The target was the Mth938-like domain-containing protein from Caldichromatium japonicum.

Target sequence: MKFAEIEQTEGHLVEAHGPGWVRISGQRYTQGLILTPAEIVSPWGPACASELDLEHLLDLTRFAPEVILIGTGQTTALLDPLLQAPFIQQRIGVEWMTTAAACRTYNILVAEGRRVVAALIID

Starting nanobody, numbered sequentially along its chain: QVQLQESGGGLVQPGGSLRLSCAASGSTSRILVMGWYRQAPGKQREQVATIFITGFIQYADSVKGRFTISRDNAKNTVYLQMNSLKPEDTAVYYCNAIFAVGKKGPSESWGQGTQVTVSS

This is the structural model for those sequences.
């Protein structure tokens, strides 16, 4: 009997990642994407983190996030802290890190039951 | 600069209703988030209800199901319908807006506040 396999996932999780790609729910992605447990939106966003703007971040509100994770690619990009202002005042966390770190952090937060939206730049 | 004018506060009995309005003026900037915060004497200001330009809405847990935020984009005005008011809702209610100014990052404006008093 395999009842343990029936409860192993309740949505999309990152299975693996490497330079220029991420694998989610059995599929490999090489373009930027939004990741939630319920859906993946690809392609999404700019090719590099320096082009992220307020409109990109506002788009993420449609997923009702408690935390927004931004994967900035293979290296950590420094984002304008003023981009956080509309979200922090509304008690929505905004954190950016390498895409590899964002993948790991996303899986942890989903397992903790947090409403997380990951926006991943894949370069 | 965005300027905010609140109206609709007052005195009401427990269980009653009030409707607050906040009109934004004085700018062609895009308003990204508007909404309501409140501050009771001796307490910190807390979020009550806010609405993003995208339509995403947040409520404080203490007002969910009793308060409804809405907006009229043509008038740059948000409304707070407050039903089933409780003495704990007594506070000064402040309108807040976060807006874009040209290519710079977001800026913020506050109204002067309107008093809501719920008392038997």
């Amino acid at each position: 009997m395999k009842f343990a396999e029936i409860e192993q996932t309740e949505g999309h999780l990152v299975e693996a990642h490497g330079p220029g790609w991420v694998r989610i729910s059995g599929q490999r992605y090489t373009q930027g994407l939004i990741l939630t447990p319920a859906e993946i939106v690809s392609p999404w966003g700019p090719a590099c983190a320096s082009e992220l703007d307020l409109e990109h971040l506002l788009d993420l509100t449609r997923f009702a996030p408690e935390v927004i994770l931004i994967g900035t690619g293979q290296t950590t990009a420094l984002l304008d802290p003023l981009l956080q202002a509309p979200f922090i005042q509304q008690r929505i966390g905004v954190e950016w890190m390498t895409t590899a770190a964002a993948c790991r952090t996303y899986n942890i937060l989903v397992a903790e039951g947090r409403r997380v939206v990951a926006a991943l730049i894949i370069d | 600069q965005v300027q905010l004018q609140e109206s609709g506060g007052g005195l009401v009995q427990p269980g009653g209703s009030l409707r607050l309005s906040c009109a934004a003026s004085g700018s062609t900037s895009r308003i990204l988030v508007m909404g309501w915060y409140r501050q009771a004497p001796g307490k910190q200001r807390e979020q009550v209800a806010t609405i993003f330009i995208t339509g995403f809405i947040q409520y404080a847990d203490s007002v969910k199901g009793r308060f409804t935020i809405s907006r009229d984009n043509a008038k740059n005005t948000v409304y707070l319908q407050m039903n089933s008011l409780k003495p704990e809702d007594t506070a000064v209610y402040y309108c807040n807006a976060i807006f874009a100014v040209g290519k710079k990052g977001p800026s913020e404006s506050w109204g002067q506040g309107t008093q809501v008093t719920v008392s038997s």

All structures here were computed, and every binding outcome was inferred from those models rather than measured.

## Round 1: V33L

The starting nanobody served as the first parent. The substitution V33L lengthened Val33, a CDR1 residue that packed against the target's Gln90. The variant's predicted affinity for the target decreased. It could not be placed on the target with confidence, so no contacts were available to explain the loss, and the parent was kept.

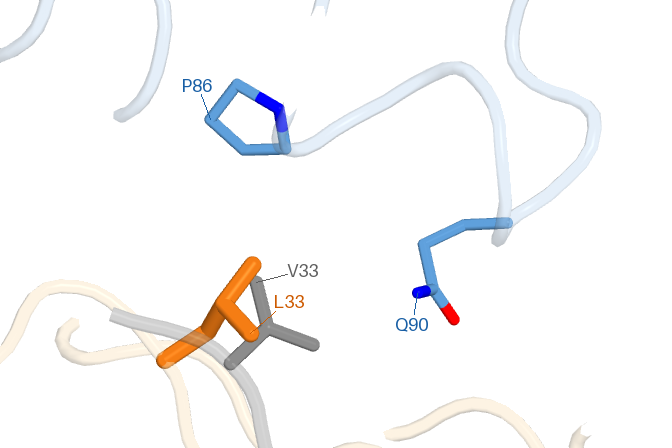
V33L beside the target's Pro86 and Gln90, with the old side chain in gray, the new one in orange and target residues in blue. Dashes in these pictures mark polar contacts in a single prediction; only those that persist from model to model count as bonds in the text.

## Round 2: R30H

Arg30, in CDR1, formed a salt bridge with the target's Glu55. R30H was predicted to weaken binding. The binding geometry was again uncertain, but histidine is shorter than arginine and mostly uncharged at neutral pH, so it probably could not sustain the ion pair. Arg30 was retained.

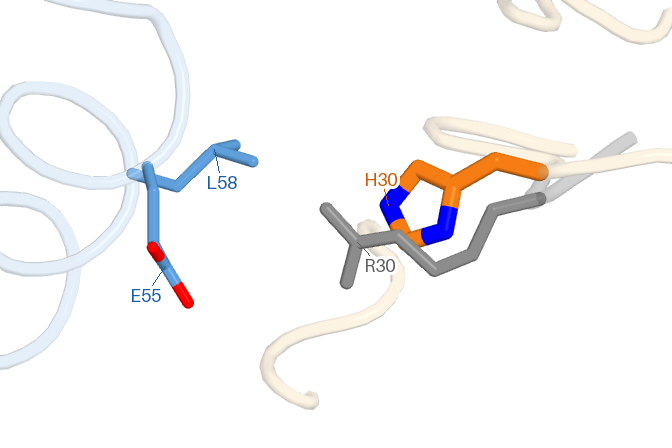
R30H with the target's Glu55 and Leu58.

## Round 3: F56W

The binder was changed by F56W in CDR2, where Phe56 lay against the target's Thr61, Ala64 and Ile92. What followed was a predicted impairment of binding. No reliable model of the complex emerged. The larger indole ring may have been too bulky for this patch, and phenylalanine stayed.

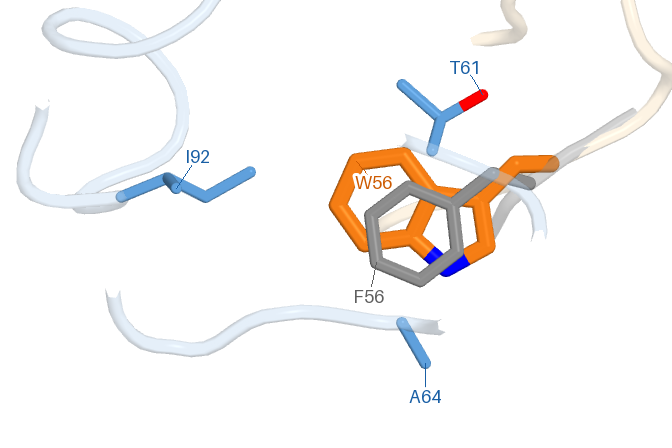
F56W with the target's Thr61, Ala64 and Ile92.

## Round 4: P106T

P106T replaced a CDR3 proline that rested on the target's Leu54, Leu82 and Pro86. The variant's predicted affinity increased greatly, and it became the parent.

Thr106 kept the packing on Leu54 and Pro86, though not on Leu82, and the neighboring loop residues made new contacts. The binder's Lys103 formed a backbone-to-backbone hydrogen bond with the target's Leu54, while its Lys104 packed on the target's Asp53 and hydrogen-bonded to the backbone of the target's Ser50. Removing the constraint of the proline ring probably let CDR3 settle against the target, with threonine still providing a small packing surface.

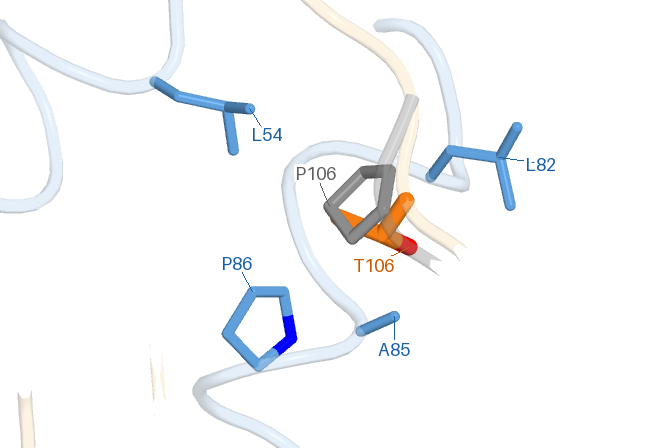
P106T with the target's Leu54, Leu82, Ala85 and Pro86.

## Round 5: L32I

Leu32, in CDR1, packed against the target's Leu54. Exchanging it for its isomer, L32I, strengthened predicted binding, and the substitution was carried forward.

Ile32 reached the target's Leu58 and Pro86 as well as Leu54. Branching closer to the backbone apparently suited this nonpolar helical surface. The gain came even though the binder's Phe52 lost contact with Pro86, and its Ile98 and Glu108 both let go of the target's Gln89.

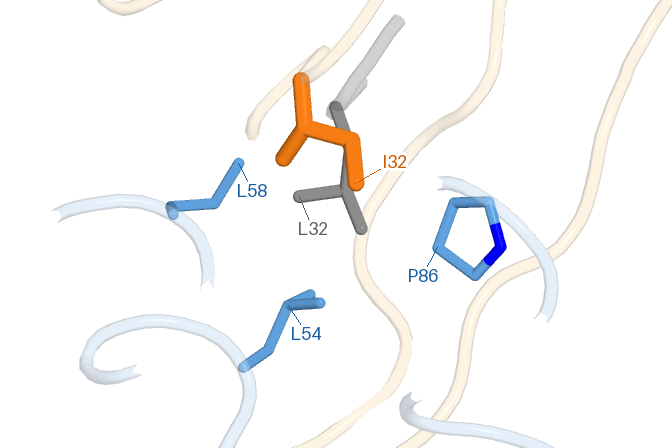
L32I with the target's Leu54, Leu58 and Pro86.

## Round 6: T106G

T106G removed the CDR3 side chain that now packed on the target's Leu54 and Pro86. The computed result was a severe impairment of binding, and Thr106 was kept.

Gly106 only grazed the target's Leu82, and renewed packing between the binder's Ile98 and the target's Gln89 did not compensate. Flexibility alone therefore seemed insufficient to explain the earlier gain from threonine: the position probably needed a side chain too.

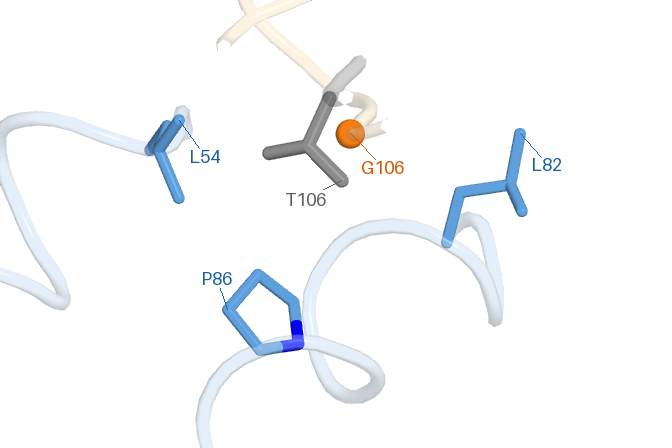
T106G with the target's Leu54, Leu82 and Pro86.

## Round 7: I32W

I32W put a large aromatic ring in place of the CDR1 isoleucine that contacted the target's Leu54, Leu58 and Pro86. Predicted affinity decreased sharply, so the parent stood.

Trp32 lay against the target's Glu55 and Leu58, away from Leu54 and Pro86. In the binder, Phe52 lost the target's Phe87, Lys104 lost its Leu83, and Lys103 no longer made the backbone hydrogen bond to Leu54. The ring was probably too large for the site and disturbed the other loops.

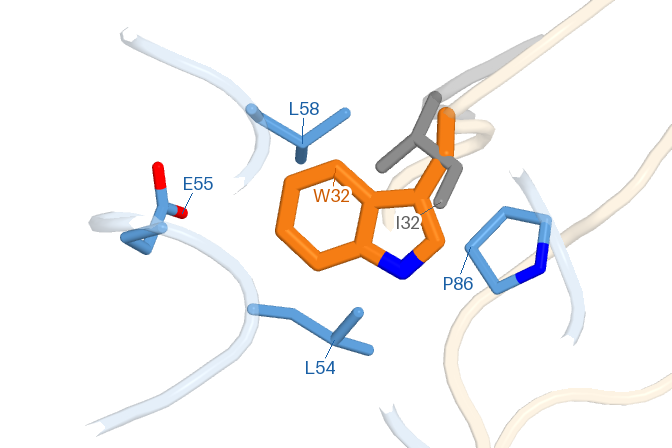
I32W with the target's Leu54, Glu55, Leu58 and Pro86.

## Round 8: A100E

Ala100, in CDR3, made only marginal contact with the target's Leu54. A100E weakened binding in the prediction and was set aside.

The new carboxylate sat close to that of the target's Glu55, making charge repulsion the likely cause. The binder's Val33 gained packing on the target's Gln90 and its Lys104 a backbone hydrogen bond with the target's Leu83, but these did not offset the cost.

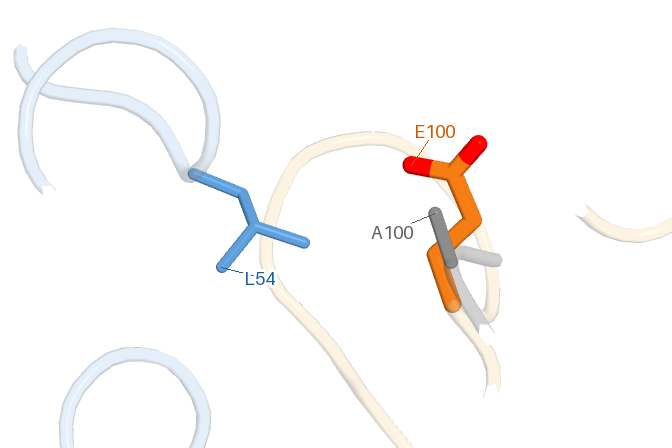
A100E with the target's Leu54.

## Round 9: T106I

The binder was next changed by T106I, which made the CDR3 residue on the target's Leu54 and Pro86 larger and wholly nonpolar. A large impairment of binding was predicted, and threonine again remained.

Ile106 packed on the target's Ala85 instead, and the backbone hydrogen bond from the binder's Lys103 to Leu54 disappeared. Because isoleucine and threonine are both beta-branched, threonine's advantage probably lay in its smaller size or its hydroxyl group.

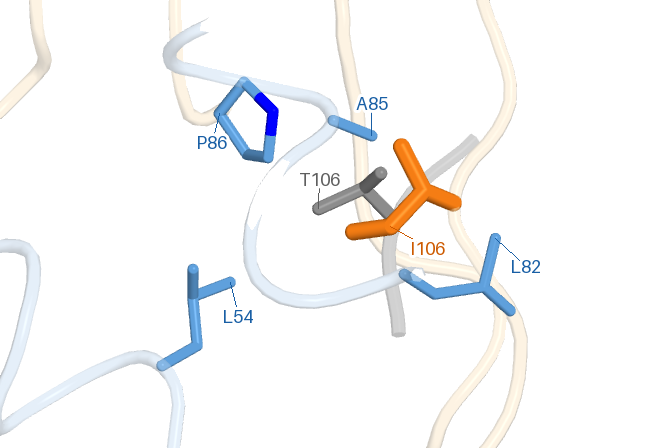
T106I with the target's Leu54, Leu82, Ala85 and Pro86.

## Round 10: I57A

I57A shortened a CDR2 residue that had no persistent contact with the target. The variant's computed affinity increased, and it became the parent.

Ala57 did not engage the target either. Elsewhere in the binder, Phe56 gained packing on the target's Pro65 and Arg30 on its Glu55, while Thr54 lost contact with the target's Leu58. The benefit thus appeared indirect, perhaps arising from a small shift in CDR2.

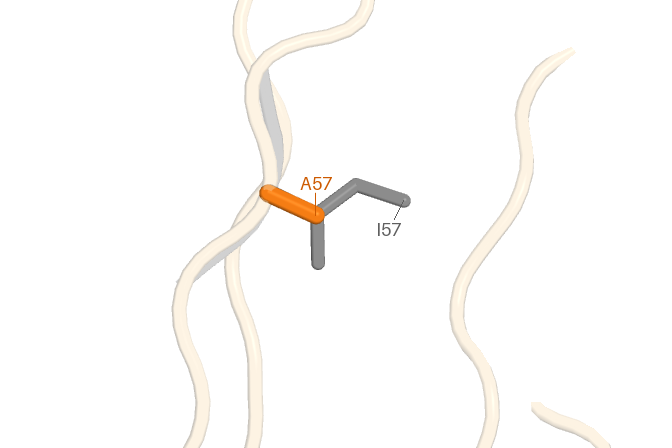
I57A, with no target residue close enough to be drawn.

## Round 11: F56N

Phe56 of CDR2 now covered the target's Thr61, Ala64, Pro65 and Ile92. F56N was predicted to weaken binding and was not adopted.

Asn56 touched only Thr61. A small polar amide presumably could not cover this largely nonpolar patch. Since tryptophan had also fared worse, phenylalanine seemed to offer a suitable balance of size and hydrophobicity.

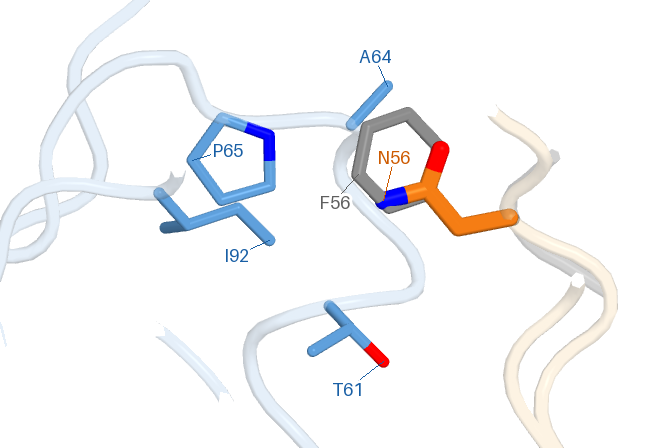
F56N with the target's Thr61, Ala64, Pro65 and Ile92.

## Round 12: V33L

V33L was tried again, now in a parent carrying P106T, L32I and I57A, where Val33 of CDR1 still packed on the target's Gln90. There was no net effect on predicted binding, and valine was kept.

Leu33 also packed on Gln90, while the binder's Thr106 lost contact with the target's Pro86. The contrast with round 1 suggested that tolerance of leucine depended on the rest of the binder, although it helped in neither setting.

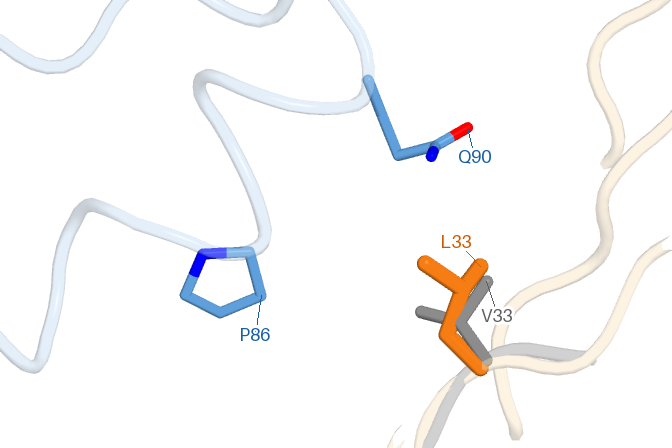
V33L in the later parent, with the target's Pro86 and Gln90.

## Round 13: G105S

G105S added a small polar side chain to a CDR3 glycine that just brushed the target's Leu54. Predicted affinity was maintained, and the parent stayed in place.

Ser105 packed on the target's Leu82, and the binder's Ile53 on its Leu58. The binder's Lys104 traded packing on the target's Asp80 and Leu83 for packing on Asp53 and a backbone hydrogen bond with Leu83. These gains and losses apparently cancelled.

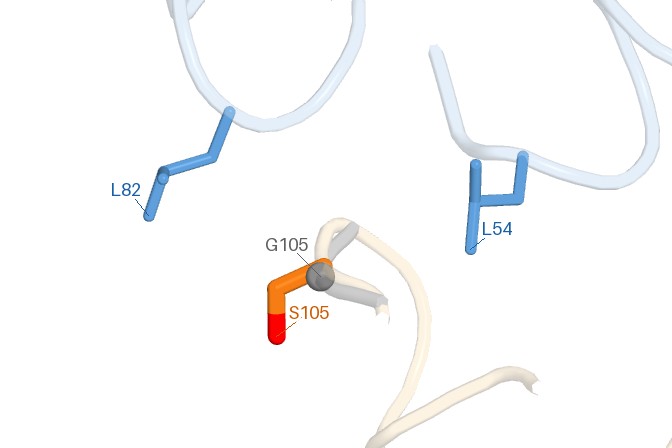
G105S with the target's Leu54 and Leu82.

## Round 14: F99Y

Phe99, in CDR3, had no lasting contact with the target. F99Y left modelled binding essentially unchanged and was not carried forward.

Tyr99 also stayed clear of the target. The binder's Ile53 and Thr54 replaced its Phe52 against the target's Leu58, and its Arg30 lost both the packing and the salt bridge with the target's Glu55. The new packing may have offset those losses, so the salt bridge did not appear indispensable in this parent.

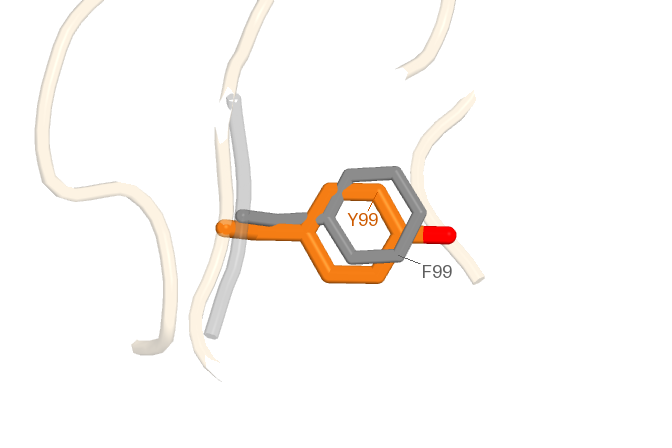
F99Y, with no target residue near enough to be shown.

## Round 15: G105A

G105A placed a methyl group on the CDR3 glycine at the fringe of the target's Leu54. No net effect on binding was predicted, so glycine remained.

Ala105 only skimmed the target's Leu54 and Leu82, and the binder's Lys104 shifted from the target's Asp80 to its Asp53. As with serine, the position seemed to accept a small side chain without profiting from it.

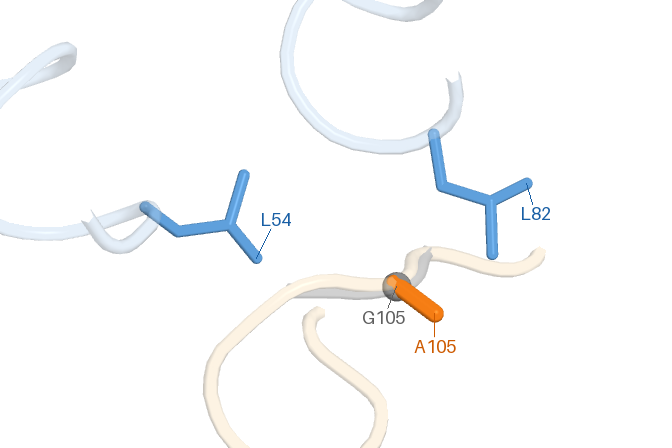
G105A with the target's Leu54 and Leu82.

## Round 16: Y59F

Y59F removed the hydroxyl from a CDR2 tyrosine that made glancing contact with the target's Arg91. The variant's predicted affinity was maintained. Phe59 had no steady contact with the target, suggesting that the hydroxyl had contributed little, and the parent was retained.

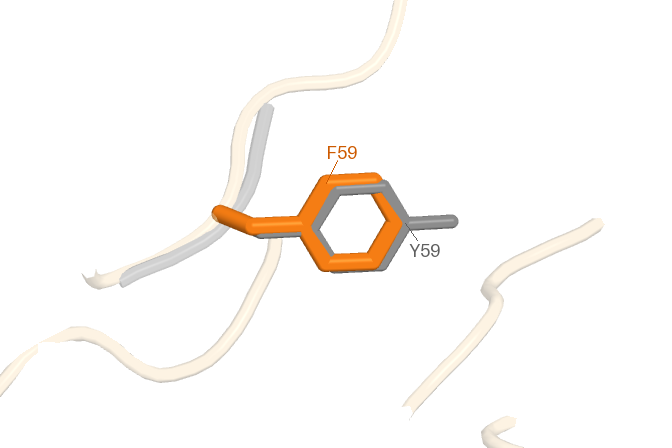
Y59F, with no target residue close enough to appear.

## The resulting design

The best design was the parent established in round 10, carrying L32I, I57A and P106T. Its interface was modelled with confidence, and it was predicted to bind far better than the starting nanobody.

Final sequence: QVQLQESGGGLVQPGGSLRLSCAASGSTSRIIVMGWYRQAPGKQREQVATIFITGFAQYADSVKGRFTISRDNAKNTVYLQMNSLKPEDTAVYYCNAIFAVGKKGTSESWGQGTQVTVSS

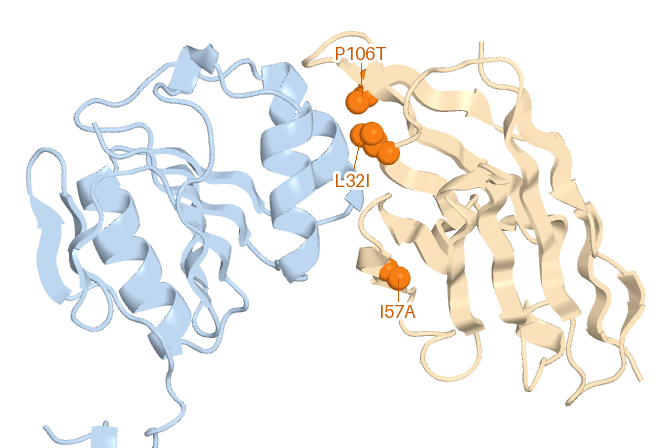
The whole final complex, with the target in pale blue, the binder in pale orange and the side chains that differ from the start as orange spheres.

## What the predictions favored

The target chiefly rewarded nonpolar side chains of well-matched size. Its Leu54, Leu58 and Pro86 favored isoleucine at binder position 32, and its patch of Thr61, Ala64, Pro65 and Ile92 favored phenylalanine at 56. Threonine at binder position 106 gave the largest predicted gain, packing on Leu54 and Pro86 while the binder's Lys103 hydrogen-bonded to the Leu54 backbone. Arginine at binder position 30 complemented the target's Glu55, and alanine was preferred to isoleucine at 57, just outside the interface.

Other contacts in the final model came from binder residues that were never varied. Phe52 packed on the target's Leu58, Thr61, Phe87, Gln90 and Ile92, and Lys104 on its Asp80 and Leu83. The binder's Gln47, Thr50 and Gln58 hydrogen-bonded to Gln90, and its Thr54 to Thr61.

Conservative substitutions at binder positions 59, 99 and 105 made little difference, and leucine offered nothing over valine at 33. The predictions argued against tryptophan at 32 or 56, asparagine at 56, histidine at 30, glycine, isoleucine or the original proline at 106, and a negative charge at 100 beside the target's Glu55.